The target was a tetratricopeptide repeat protein from Curtobacterium.

Target sequence: MSEYDVLVAECVGTALEAVMRQHRGKALLANGETERAVEDFQRAVELRRTADPVLLASAEQGLAVARARVDRGSSQPKWRATGW

Starting antibody Fv, numbered sequentially along each chain: VH: QVQLVQSGAEVKKPGSSVKVSCKASGGNSRLYFLHWVRQAPGQGLEWMGIIISTYDTAYYNQRFKGRVTITADESTSTAYMELSSLRSEDTAVYYCARIDVESLNFDSLAVWGQGTLVTVSS VL: DIVMTQTPLSLSVTPGQPASISCRSSQSLVELYGDTLLHWYLQKPGQSPQLLIYEVSNRASGVPDRFSGSGSGTDFTLKISRVEAEDVGVYYCMQSLQSPHTFGQGTKLEIK

All structures and effects described here were computed predictions, and binding was never measured.

## Design 1

Heavy Tyr59Gln, in CDR-H2, was predicted to diminish binding relative to the starting antibody, which remained the reference. The tyrosine had rested against target Pro53, Leu56 and Ala57 and hydrogen-bonded to Glu60. The mutant could not be placed reliably, so loss of the ring's broad surface was only a plausible cause.

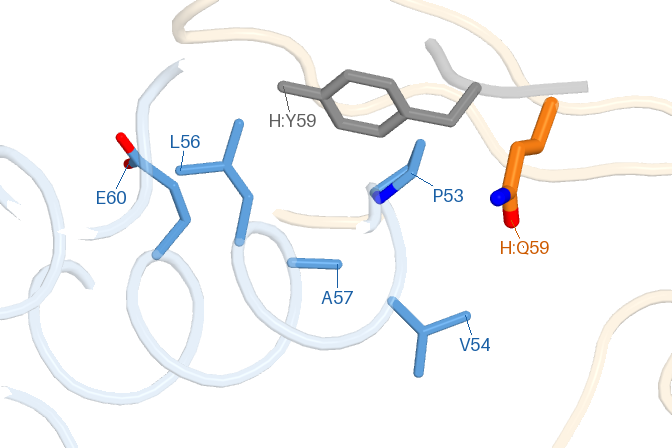
Heavy Tyr59Gln, with the old side chain in gray, the new one in orange, and target residues including Pro53, Ala57 and Glu60 in blue. Each close-up shows one of several predicted models, with close polar atoms joined by dashes; the text counts only contacts that most of the models share.

## Design 2

With heavy Phe33Gln, in CDR-H1, the antibody was predicted to bind more tightly and became the reference. Glutamine kept the contact with target Gln61 and exchanged Val65 for Ala57. Heavy Ile99 also reached target Gln61, while heavy Tyr32 and Val101 drew back from target Ala68 and Val65, respectively. A slimmer, polar side chain may have suited the target's amide better than a ring.

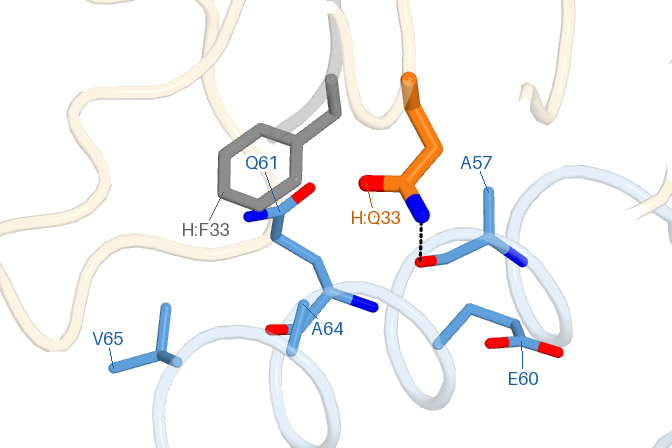
Heavy Phe33Gln beside target Ala57, Gln61 and Val65.

## Design 3

Heavy Tyr32Phe was predicted to be deleterious. This CDR-H1 tyrosine had lain against target Gln61 and Ala64, whereas phenylalanine met the target's terminal Trp84. The hydroxyl, their only difference, may have helped orient the ring toward the helix.

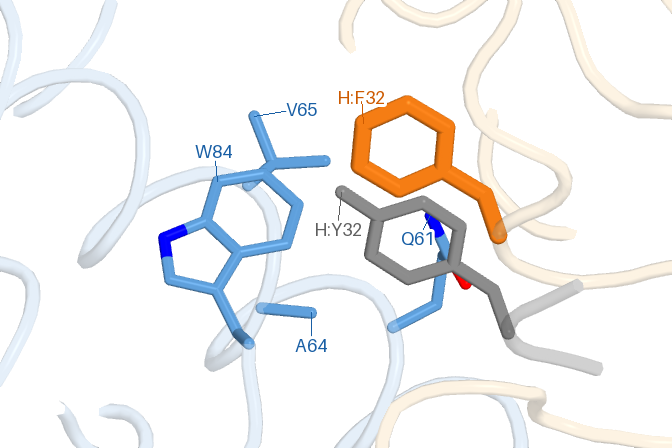
Heavy Tyr32Phe with target Gln61, Ala64 and Trp84.

## Design 4

The combination heavy Tyr55Trp + light Tyr33Gln + light His101Met was predicted to be neutral and was not kept. In CDR-H2, tryptophan retained the hydrogen bond to target Glu60 and traded the one to Arg49 for packing against Val45, Arg49 and Leu56. Light Gln33 lost the tyrosine's contacts with target Leu16 and Met20, while light Met101 still covered target Val54. Gains and losses may have cancelled.

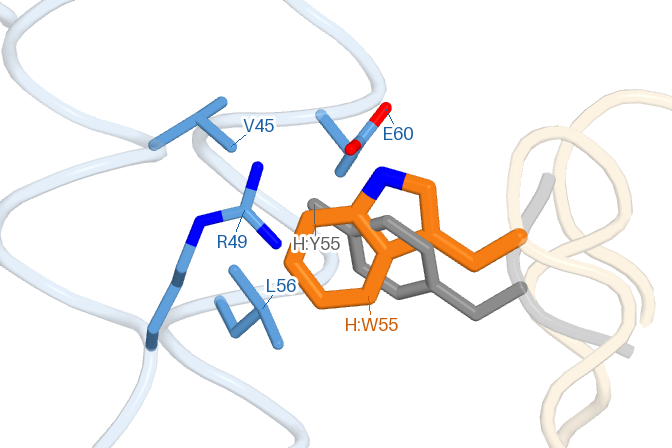
Heavy Tyr55Trp among target Val45, Arg49, Leu56 and Glu60.

## Design 5

The heavy Arg30Asn mutant was predicted to bind more weakly. Neither side chain at this CDR-H1 position touched the target consistently, so the contacts offered no explanation.

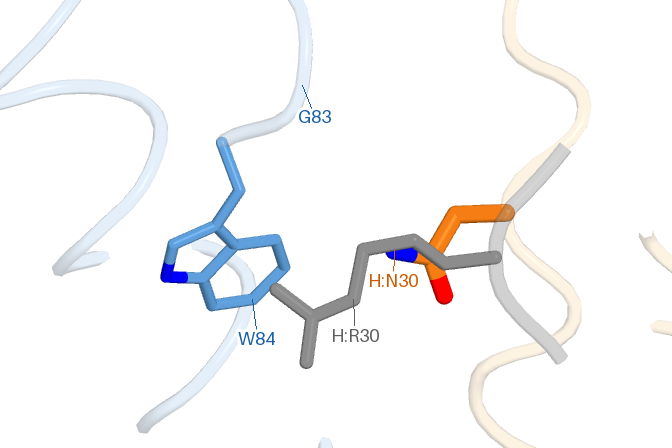
Heavy Arg30Asn with target Gly83 and Trp84.

## Design 6

Heavy Val101Thr + heavy Phe106Leu + light Glu55Asp was predicted to diminish binding sharply. In CDR-H3, leucine kept most of the phenylalanine's neighbors but lost target Val65, while heavy position 101 stayed peripheral. In CDR-L2, the shorter aspartate gave up the salt bridge to target Lys26. Reduced reach was a likely problem, although no mutation could be singled out.

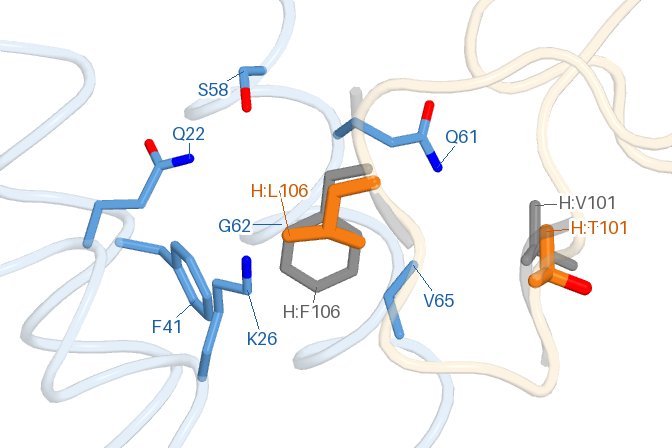
Heavy Phe106Leu and Val101Thr with target Lys26, Phe41, Gln61 and Val65.

## Design 7

Weaker binding was predicted for heavy Gln33Leu. Like glutamine, leucine sat against target Ala57 and Gln61, and it even added a backbone hydrogen bond to the latter. No lost contact accounted for the result, although the position may have preferred a polar side chain.

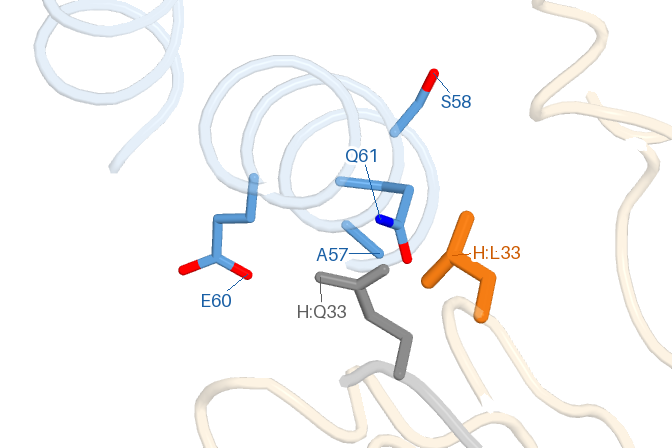
Heavy Gln33Leu next to target Ala57 and Gln61.

## Design 8

Heavy Asp107Asn, in CDR-H3, was predicted to be strongly deleterious. Aspartate had hydrogen-bonded to target Ser58, and the mutant gave no dependable structure of the complex. Asparagine has nearly the same shape but is uncharged and a weaker hydrogen bond acceptor, which suggested that the carboxylate itself mattered.

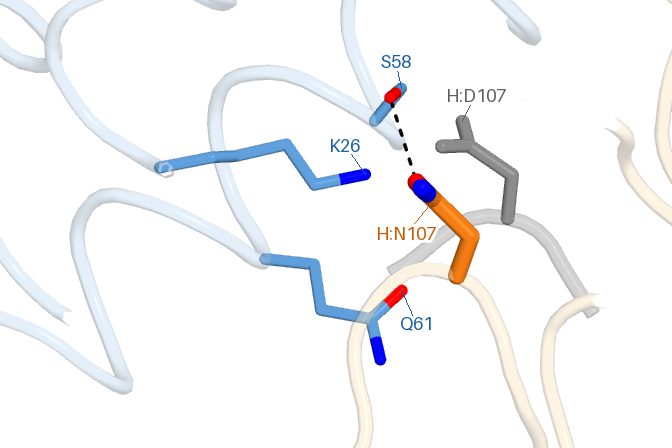
Heavy Asp107Asn with target Lys26, Ser58 and Gln61.

## Design 9

Together, heavy Gln33Tyr + light Leu32Gly were predicted to diminish binding. Tyrosine stayed against target Gln61 but met Glu60 instead of Ala57, and heavy Phe106 swapped its packing with target Gln61 for a backbone hydrogen bond. In CDR-L1, glycine only grazed target Leu16, which leucine had covered. Either the added bulk or the lost hydrophobic contact could have been responsible.

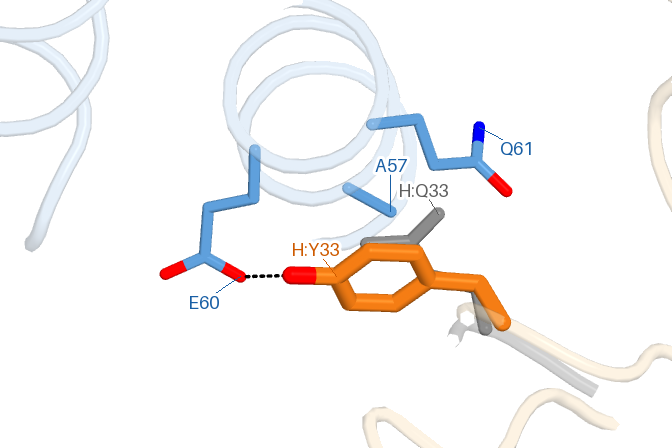
Heavy Gln33Tyr beside target Ala57, Glu60 and Gln61.

## Design 10

Heavy Ile50Leu, in CDR-H2, was predicted to be deleterious. Leucine settled against target Ala57, which isoleucine had only brushed. Other contacts formed nearby, but heavy Tyr32 left target Ala64. These mixed changes gave no clear explanation, and closer local packing did not mean tighter predicted binding.

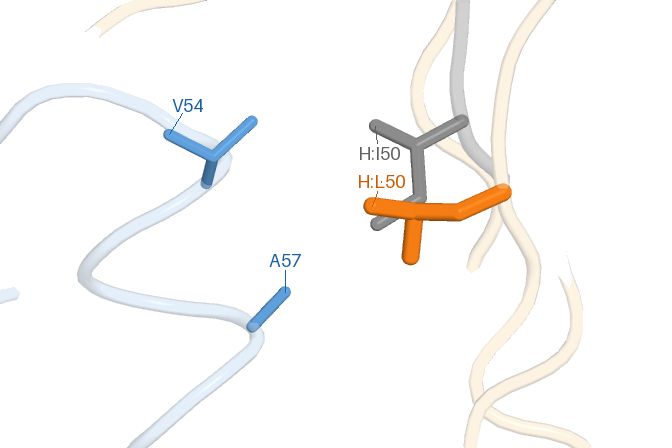
Heavy Ile50Leu near target Val54 and Ala57.

## Design 11

An antibody carrying heavy Gln33Ile + light Tyr33Phe was predicted to bind much more weakly. Isoleucine kept target Ala57 and Gln61 and added Glu60, while phenylalanine preserved the CDR-L1 contacts with target Leu16 and Met20. Each mutation removed a polar group, but the contacts did not reveal why the penalty was so large.

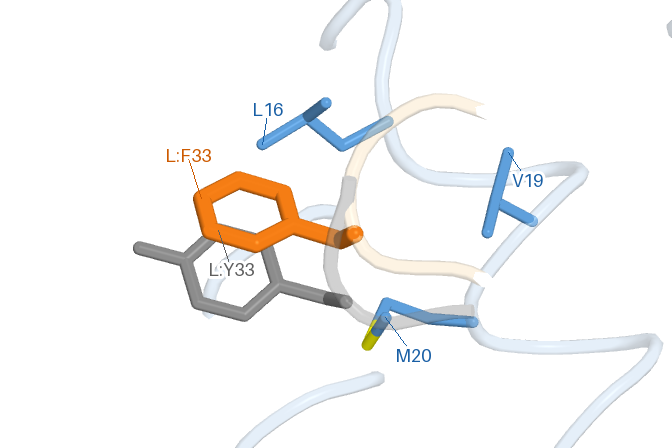
Light Tyr33Phe with target Leu16, Val19 and Met20.

## Design 12

A large loss of binding was predicted for heavy Tyr32Leu + heavy Tyr59Ile + light Asp35Gln. Heavy Leu32 kept target Gln61 but lost Ala64, while heavy Ile59 still met target Pro53. In CDR-L1, aspartate's hydrogen bond to target His23 and salt bridge to Lys26 gave way to simple contact with His23. The missing charge may have contributed, as may heavy Phe106's separation from target Phe41.

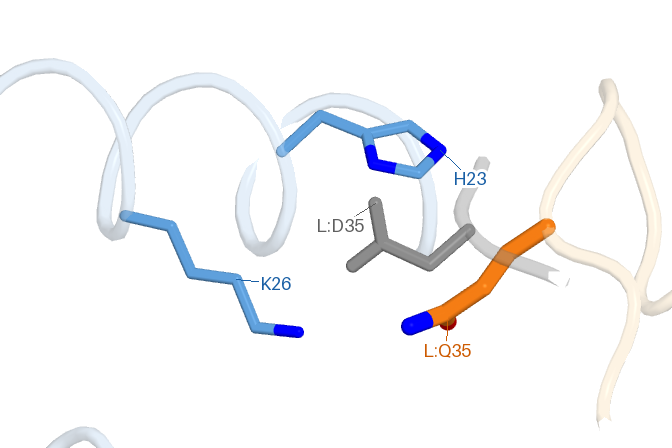
Light Asp35Gln beside target His23 and Lys26.

## Design 13

Light Leu37Gly + light Ser99Lys was predicted to diminish binding. Glycine removed a faint contact with target Leu55. In CDR-L3, serine had hydrogen-bonded to target Asp52 through backbone and side chain, whereas lysine only skimmed Asp52 and Val54, and the antibody shifted on the target. Despite its complementary charge, lysine may have been too long for this site.

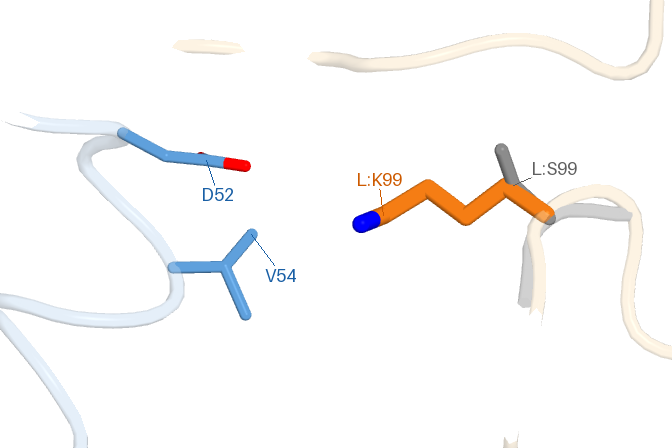
Light Ser99Lys with target Asp52 and Val54, the old antibody superimposed on the new pose.

## Design 14

Heavy Glu102Gln + heavy Phe106Ile + light Leu97Gln was predicted to be highly deleterious. Neutralizing the CDR-H3 glutamate removed its salt bridge to target Arg72, and light Glu31 also lost its bridge to target Arg48. Isoleucine retained the phenylalanine's neighbors, and light position 97 remained marginal. The lost charge pairs were plausible causes, though the mutations were not tested separately.

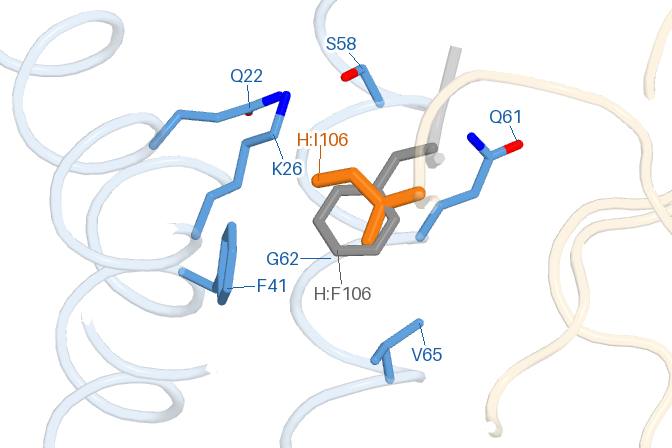
Heavy Phe106Ile among target Lys26, Phe41, Gln61 and Val65.

## Design 15

With heavy Tyr55Ile + light Glu55Lys, binding was predicted to be far weaker. No reliable arrangement of the complex emerged. Isoleucine's side chain could not supply the tyrosine's hydrogen bonds to target Arg49 and Glu60, and lysine put a positive charge where glutamate had paired with target Lys26, possibly causing repulsion.

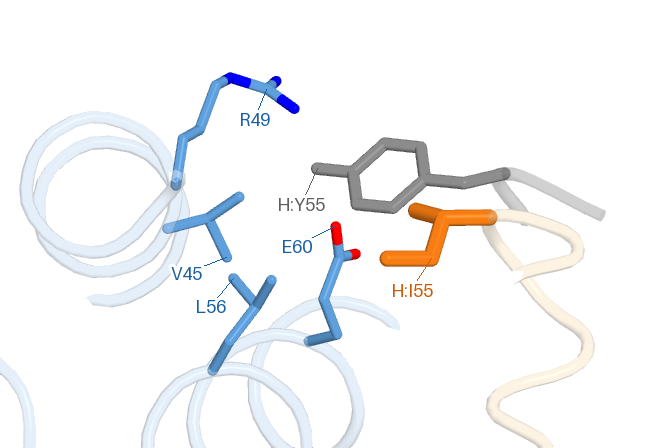
Heavy Tyr55Ile with target Arg49, Leu56 and Glu60.

## Design 16

Heavy Glu102Arg was predicted to diminish binding severely. The mutant's placement was uncertain, but glutamate had formed a salt bridge with target Arg72, which another arginine would be expected to repel. Together with design 14, this suggested a preference for an acid here.

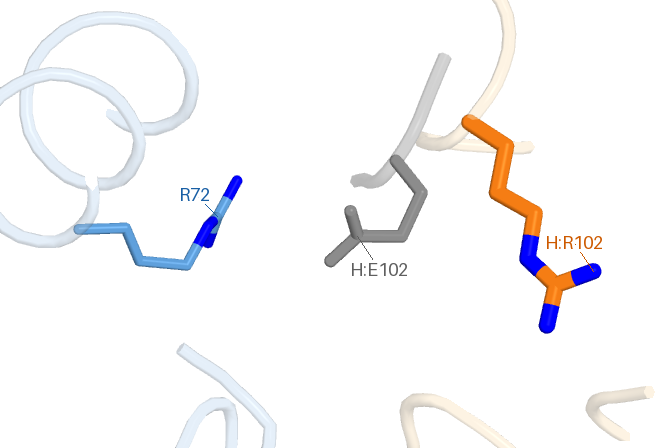
Heavy Glu102Arg and target Arg72.

## Design 17

Heavy Gln33Thr + heavy Tyr55Leu was predicted to boost binding and became the reference. Threonine kept the contacts with target Ala57 and Gln61 and added a hydrogen bond to Gln61. Leucine gave up hydrogen bonds to target Arg49 and Glu60 and lay against Leu56 and Glu60, while heavy Thr54 gained a hydrogen bond to that glutamate. The new bonds may have outweighed the lost ones, but neither mutation could be credited alone.

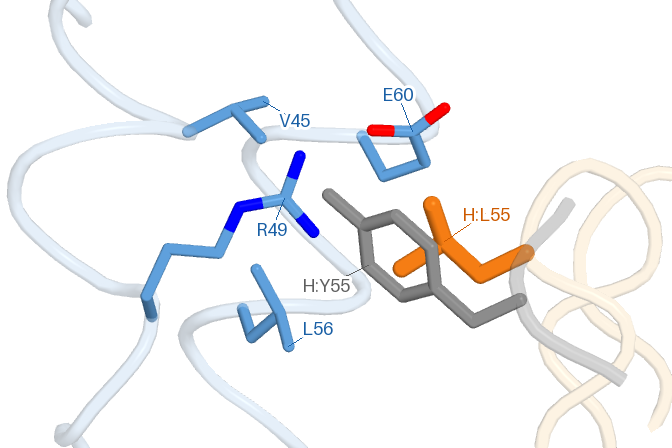
Heavy Tyr55Leu beside target Arg49, Leu56 and Glu60.

## Design 18

The combination heavy Leu55Arg + heavy Ile99Pro + heavy Val101Pro was predicted to be beneficial and was carried forward. Arginine lost leucine's contact with target Leu56 but formed a salt bridge with Glu60. Heavy Pro99 kept the contact with target Gln61, while heavy Pro101 touched target Val65 more lightly than valine had. The charge pair, a stiffer CDR-H3 or both may have helped.

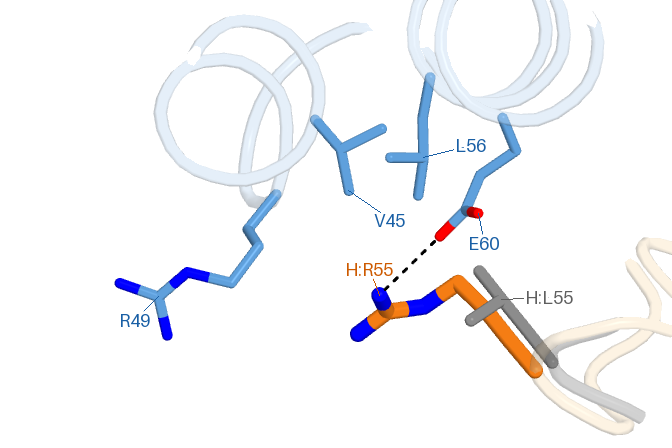
Heavy Leu55Arg with target Arg49, Leu56 and Glu60.

## What the predictions favored

Design 18 was the best overall and was predicted to bind far more tightly than the starting antibody. It carried heavy Phe33Thr + Tyr55Arg + Ile99Pro + Val101Pro, with an unchanged light chain, and its interface was modelled with confidence.

Final sequence: VH: QVQLVQSGAEVKKPGSSVKVSCKASGGNSRLYTLHWVRQAPGQGLEWMGIIISTRDTAYYNQRFKGRVTITADESTSTAYMELSSLRSEDTAVYYCARPDPESLNFDSLAVWGQGTLVTVSS VL: DIVMTQTPLSLSVTPGQPASISCRSSQSLVELYGDTLLHWYLQKPGQSPQLLIYEVSNRASGVPDRFSGSGSGTDFTLKISRVEAEDVGVYYCMQSLQSPHTFGQGTKLEIK

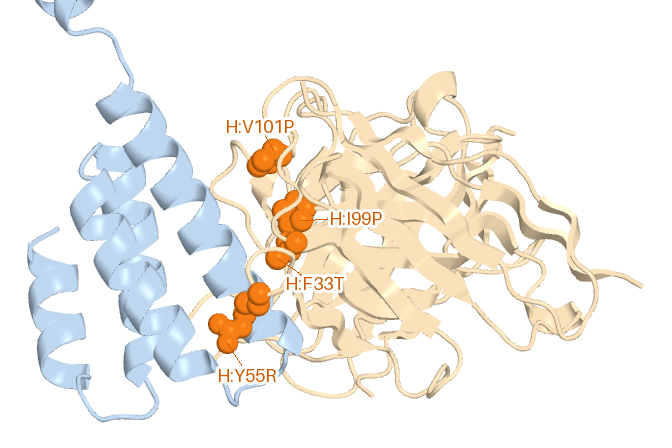
The whole final complex, with the target in pale blue, the antibody in pale orange and side chains that differ from the start as orange spheres.

Along the target helix bearing Glu60 and Gln61, the predictions favored a compact polar residue at heavy position 33, tyrosines at heavy 32 and 59, and heavy Asp107 facing target Ser58. Heavy position 55 accepted varied side chains in combinations, with arginine opposite target Glu60 in the best design. Hydrophobic contact came from heavy Phe106 against target Phe41 and Val65, heavy Leu104 against target Leu29 and Ala30, and light Leu32 and Tyr33 against target Leu16.

The predictions also favored acids opposite the target's basic residues: heavy Glu102 at target Arg72, light Asp35 and Glu55 at target Lys26, and light Glu31, which was never varied, at target Arg48. They argued against neutralizing heavy Asp107, reversing the charge of heavy Glu102, or putting a hydrophobic residue at heavy position 33. Less certainly, since the evidence came from combined mutations, they disfavored shrinking heavy Phe106, replacing light Ser99 with a long side chain, or disturbing the acids around target Lys26.